Mutating a minibinder against a LuxR-type helix-turn-helix protein

The surface this binder covers is made of two helical stretches and the loops beside them, a mixture of small and hydrophobic side chains, polar groups and exposed backbone. It belongs to an HTH luxR-type domain-containing protein from Saccharothrix. The binder has 63 residues and meets it with its second and third helices. All structures here are models, and every verdict on binding is computed from them rather than measured.

Target sequence: MVDAQLVLRKAGGEFAARLGAVPADLLGRDFTDLFHGESRSDLRGQCVRLLAHGEGGFAHSAEIVDDRGPRSVEVVVMAVRSGLMVTVKSAGPADGSKRILSNIDARILEAIALGQSTVRITTRLYLSRQGVDYHVGTMLRKLKAANRAALVSRAYTLGILDPGSWPPRVQPDFVKQA

Starting binder: MTEKERALVEAIERFRRQGPSEKEMRHYARVMLHIYAAAGNVEDFLEAAEPYFREAMRRRRLQ

Modelled complex:
Amino acid sequence: MVDAQLVLRKAGGEFAARLGAVPADLLGRDFTDLFHGESRSDLRGQCVRLLAHGEGGFAHSAEIVDDRGPRSVEVVVMAVRSGLMVTVKSAGPADGSKRILSNIDARILEAIALGQSTVRITTRLYLSRQGVDYHVGTMLRKLKAANRAALVSRAYTLGILDPGSWPPRVQPDFVKQA
Amino acid sequence: MTEKERALVEAIERFRRQGPSEKEMRHYARVMLHIYAAAGNVEDFLEAAEPYFREAMRRRRLQ
């Protein structure tokens, strides 16, 4: 529970553990100070806007540094009567961290592995060229690849694509649930 | 191009000397095919293929 001043008033054990802390160390602190970089300022801005509206919520990726080093989490914030309800979902646990591709990302990656051009991908998937370029750019960043060839190479290295499968298919474990 | 080509050829030769199974050879050939299909030119293919091959050989030696 976070009040109108963004101060933590209640912290559950699971919430604190996901942030690498104990509840007592979190209470009375600005909740956004637990995060790093641009995600801190982005979270703060969204929280202030949410408090002003008094209803709704948002989800935002954020980065923390704890005893285990830097890691990414998903922060879900909801407006409630007394302030904000904050939930932290770990992106770091093995099962959760695998689900990095949308269904559209997966279809585009499969098409790229077949050597299909952007134009063919737009036709097959009913997307604009800008839409395909957006999804490719997102995947390049997520997989740390400089181009399409590197993207496919990284996908096979990480097990996102399995060479035992034909045609190329993105493994379901890496696809976000609809 | 010759430097990157030599690196890939040397990696393939080292991998071949390890005695991979027929199944392993088919998998690596398929991966190379798909990297090539995604590449727009030979240089991008060579840059992408060599690291995959190097990592594959490293994992095999650790068995």

Each candidate is made from the running best and compared with it. Mutations always refer to the binder.

1. A37, in the binder's second helix, only grazes target residues I112, A113, L114 and G115. Does the A37→L variant lose affinity for the target? No, it is predicted to gain affinity, and it becomes the running best. L37 settles against the target's L114, so the longer side chain probably turns a glancing touch into a useful hydrophobic contact.

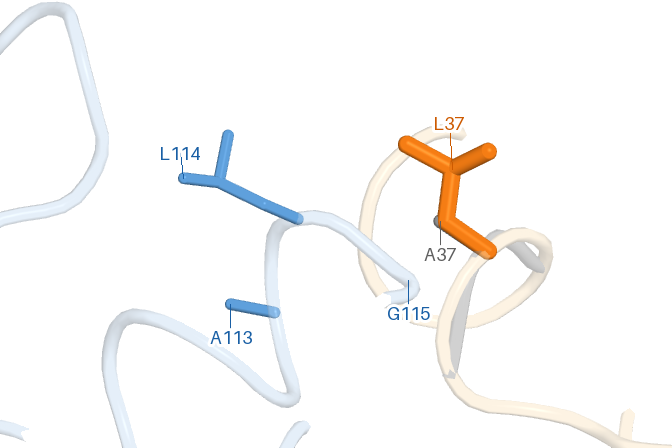
A37→L near target A113, L114 and G115, with the old side chain gray, the new one orange and target residues blue. These views use one predicted model apiece and draw its polar contacts as dashes; only those that persist from model to model count as bonds in the text.

2. I35→V + L37→G shortens two side chains in the second helix, which rest on target S153 and L114 respectively. Is binding diminished in this variant? Yes, predicted binding is greatly diminished, and the candidate is dropped. No reliable bound arrangement emerges. Both mutations remove hydrophobic surface, and glycine tends to loosen a helix, but their effects cannot be separated.

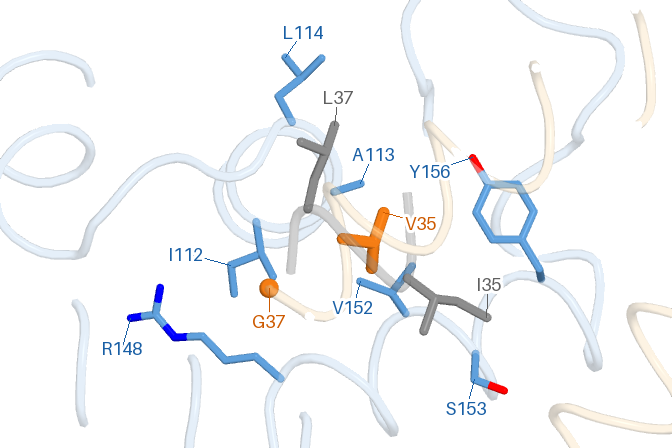
I35→V + L37→G laid onto the earlier pose, near target L114, V152 and S153.

3. H27→D + P51→A alters a second-helix histidine lying against target P163 and G164, and a third-helix proline with no stable target contact. Any binding penalty? None; the prediction is a bonus, and both mutations join the running best. D27 touches only P163, and A51 still makes no lasting contact, so the contacts do not explain the gain. Removing proline may steady the helix, though neither mutation can take the credit alone.

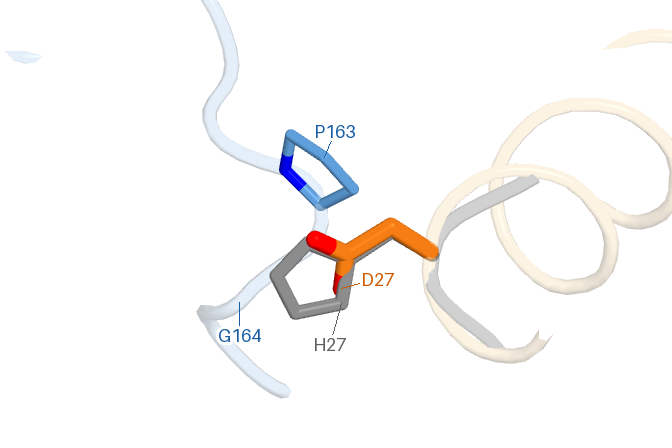
H27→D beside target P163 and G164, with the old binder laid onto the new pose.

4. A38, at the end of the second helix, nestles among target I112, R148 and V152. Should A38→L be avoided? Yes, modelled binding drops steeply, so alanine stays. The variant cannot be placed on the target with confidence. The likely reason is that a methyl group already fills this recess, and leucine would push the two surfaces apart.

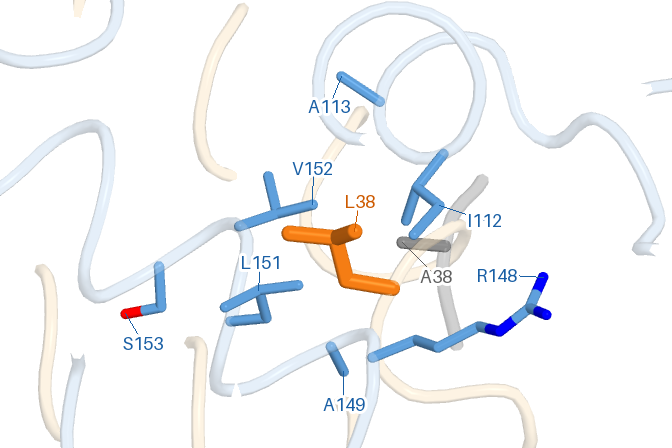
A38→L laid onto the earlier pose, among target I112, R148, A149 and V152.

5. In the third helix, A48 sits against target A149 and hydrogen-bonds through its backbone to S153, while Y52 leans on target Y156. Does A48→I + Y52→S cost us anything in binding? Yes, much of the predicted binding is lost, and the pair is discarded. The model finds no dependable pose. Isoleucine may crowd a close approach, serine gives up an aromatic contact, and either could be responsible.

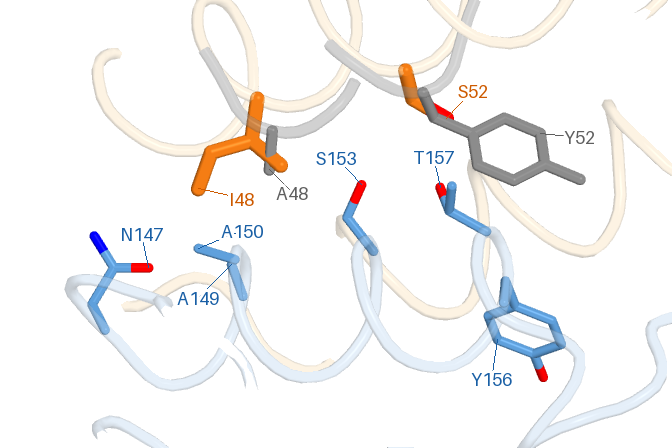
A48→I + Y52→S near target A149, S153, Y156 and T157.

6. R30, in the second helix, hydrogen-bonds to the backbone of target P163. Does the R30→N variant lose affinity? No, predicted affinity is about the same, and the running best keeps arginine. N30 bonds to the backbone of both P163 and S165, while the binder's H34 loses its packing on target W166. The changes may offset each other, and the positive charge seems dispensable.

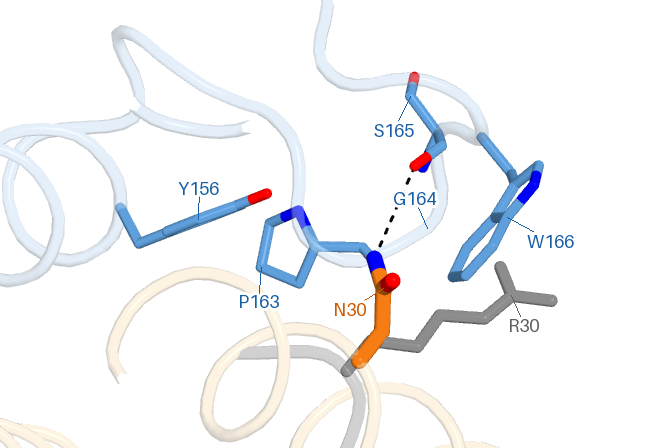
R30→N beside target P163, G164, S165 and W166.

7. D27→N + A39→R changes the residue against target P163 and a loop alanine that just brushes target A149. Is binding diminished? Yes, sharply in the prediction, and neither mutation is kept. No trustworthy complex forms in the model. Asparagine is close to aspartate in size, so suspicion falls more on the bulky, positive arginine near target R148, but this pair cannot settle the matter.

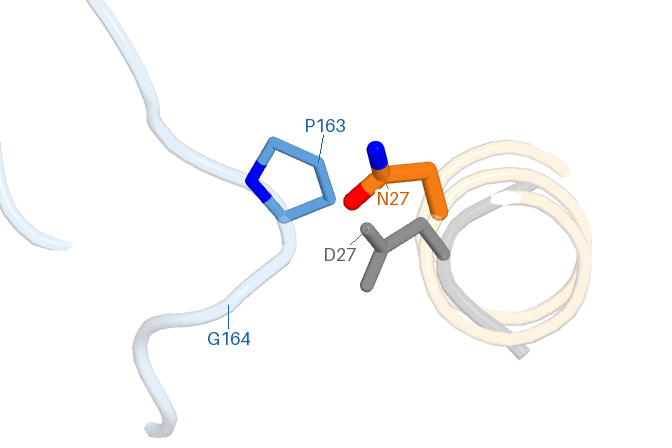
D27→N laid onto the earlier pose, beside target P163 and G164.

8. E3, near the start of the first helix, has no sustained contact with the target. Any binding penalty from E3→D? None is predicted, and no bonus either, so E3 remains. D3 also stays clear of the target. Shortening a distant side chain while keeping its charge presumably leaves the interface undisturbed.

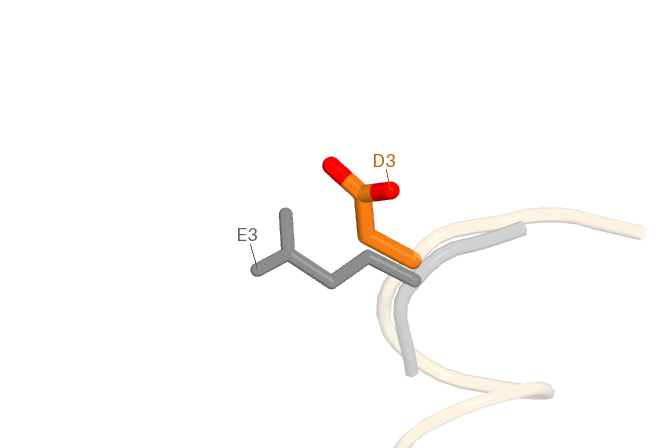
E3→D, with no target residue close enough to be drawn.

9. L62, at the tip of the third helix, touches target R9, L27 and G28, outside the main site. Should L62→A be avoided? Not necessarily; it is neutral in the prediction, and the running best is unchanged. A62 holds no steady contact, which suggests that the leucine's outlying contacts contribute little.

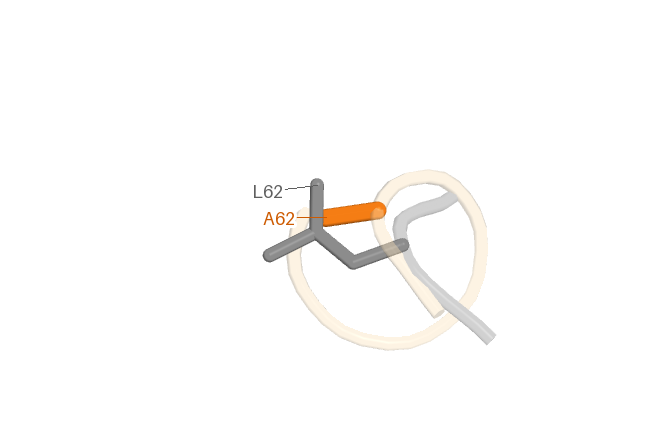
L62→A, with the old binder laid onto the new pose and no target residue near enough to draw.

10. The neighboring R61 makes no consistent target contact. Does R61→L cost us anything? No cost; computed binding holds about level, and the mutation is not adopted. L61 finds no regular partner either. The binder's R59 gains packing on target T157, apparently too small a change to matter.

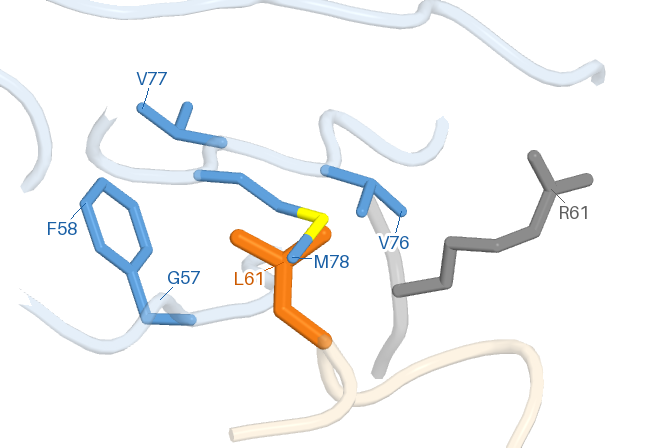
R61→L, with the old binder laid onto the new pose, near target F58, V76, V77 and M78.

11. E55, in the third helix, rests against target T157. Does the E55→K variant lose affinity? Yes, predicted affinity falls, and glutamate is retained. K55 still touches T157 but brings a positive charge close to the target's R154. Repulsion between the two is the probable cause.

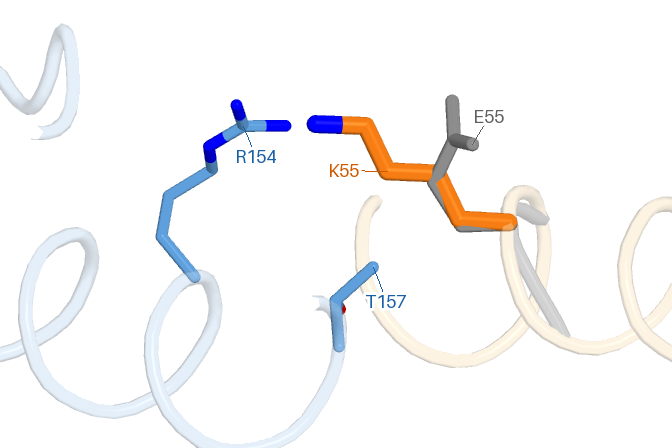
E55→K beside target R154 and T157.

12. L37 lies against target L114. Is binding diminished in the L37→I variant? Yes, it is predicted to weaken, so leucine stays. I37 touches both L114 and G115, but the binder's A38 loses its contact with target R148. Isoleucine branches closer to the backbone and may disturb how this end of the helix seats. Shape seems to matter as well as hydrophobicity.

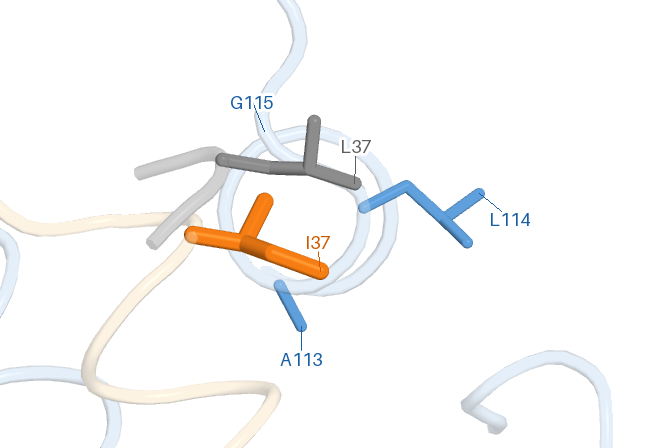
L37→I beside target A113, L114 and G115.

13. L46 sits in the third helix without any steady contact with the target. Any binding penalty from L46→E? None; the predicted bonus is large, and this candidate becomes the running best. E46 makes no steady contact either, although the binder's H34 regains packing on target A113. The contacts hardly account for so large a gain. An indirect effect on the binder's fold or overall charge is possible.

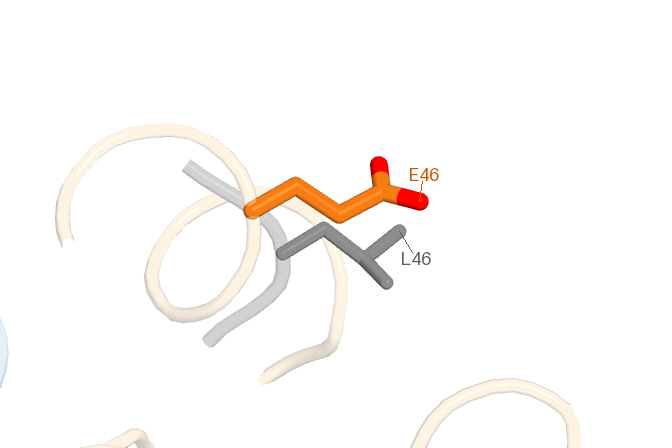
L46→E, with no target residue within drawing range.

14. I35, in the second helix, fits against target A149 and S153. Should I35→F be avoided? Yes, predicted binding drops heavily, and isoleucine is kept. The model gives no convincing placement. These small target residues let the binder come very close, and a rigid aromatic ring probably does not fit the gap.

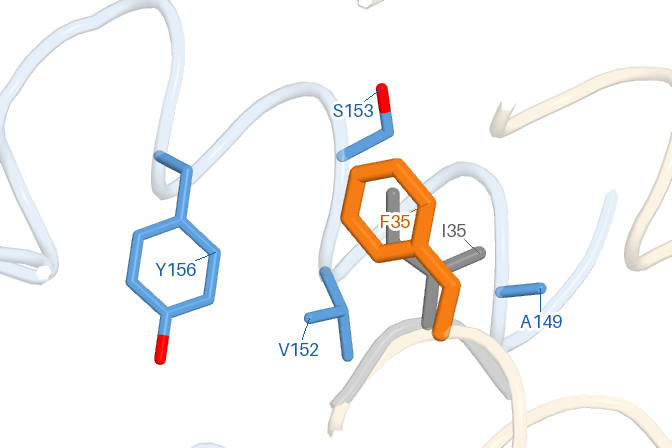
I35→F near target A149, V152, S153 and Y156.

15. Y52 packs against the target's Y156. Does Y52→H cost us anything? No cost; modelled binding is roughly unchanged, and the running best retains tyrosine. H52 keeps the Y156 contact, touches target T157, and hydrogen-bonds to T157 and to both the side chain and backbone of S153. Meanwhile the binder's H34 loses its packing on A113. New hydrogen bonds need not bring a net gain, perhaps because they replace bonds to water or come at the expense of packing elsewhere.

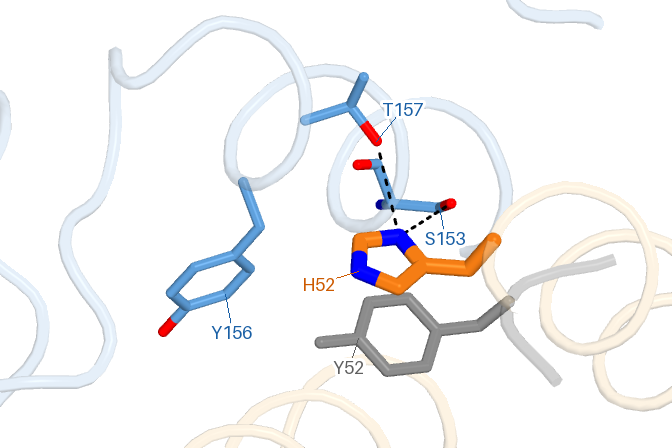
Y52→H beside target S153, Y156 and T157.

16. D27 touches target P163. Does the D27→E variant lose affinity? No, predicted affinity is preserved, though not improved, so aspartate stays. E27 reaches G164 as well as P163. That extra contact appears to be worth little, and this position accepts either length of acidic side chain.

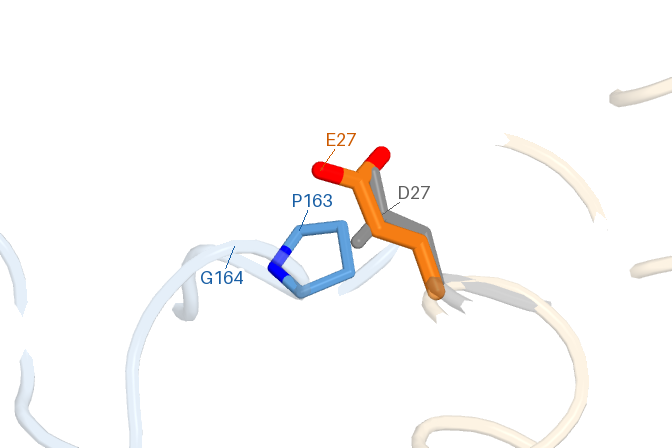
D27→E beside target P163 and G164.

17. A39, in the loop after the second helix, is only just in contact with target A149. Is binding diminished in the A39→H variant? Yes, it is predicted to be far weaker, and the candidate is set aside. No credible pose is found. There is probably no room for a ring here, a reading that also fits the loss when arginine occupied this position in candidate 7.

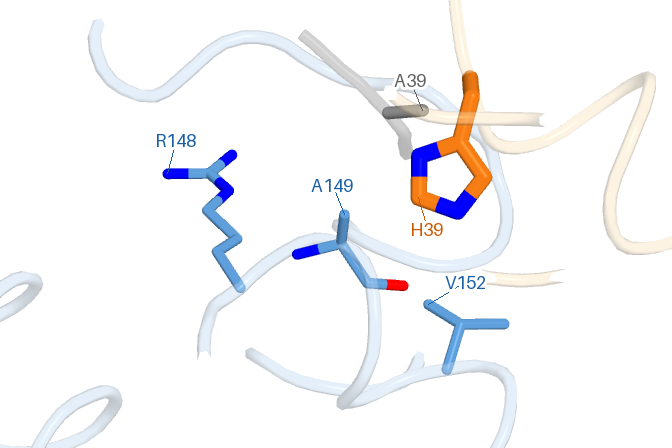
A39→H near target R148, A149 and V152.

The best design overall is candidate 13, which carries H27→D + A37→L + L46→E + P51→A. It is predicted to bind far better than the starting design, and its interface is modelled with confidence.

Final binder: MTEKERALVEAIERFRRQGPSEKEMRDYARVMLHIYLAAGNVEDFEEAAEAYFREAMRRRRLQ

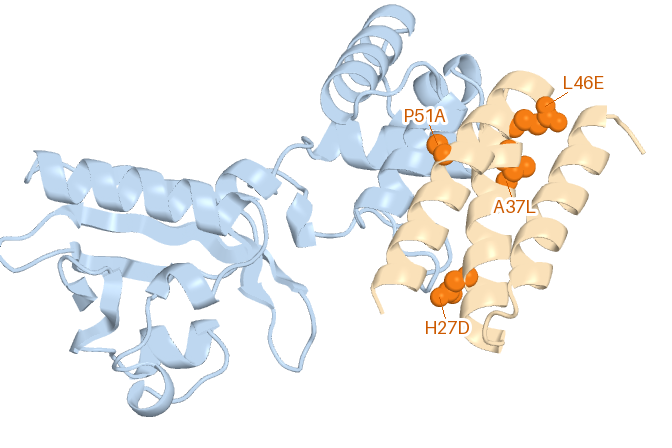
The whole final complex, with the target pale blue, the binder pale orange and side chains that differ from the start as orange spheres.

What does this target want from a binder? The predictions favor a close fit to its helical patch: leucine at binder position 37 against L114, alanine at 38 among I112, R148 and V152, isoleucine at 35 against A149 and S153, and alanine at 39. A ring at 52 suits target Y156, with tyrosine or histidine serving about equally. Small A48 may matter too, though it was changed only in a pair.

Toward the target's loop, the predictions accept either acidic residue at binder position 27, and arginine or asparagine at 30 to bond with the P163 backbone. Binder residues V31, H34, D44 and R59 were never varied but also carry the modelled interface: V31 lies on Y156 and P163, H34 bonds to the A113 backbone and packs on Y156, W166 and P168, D44 bonds to N147, and R59 bonds to the T157 backbone.

Away from the interface, the predictions favor glutamate at 46, and possibly alanine in place of proline at 51. They argue against bulkier side chains at 35, 38 and 39, isoleucine at 37, trimming 35 and 37 together, and a positive charge at 55, next to the target's R154.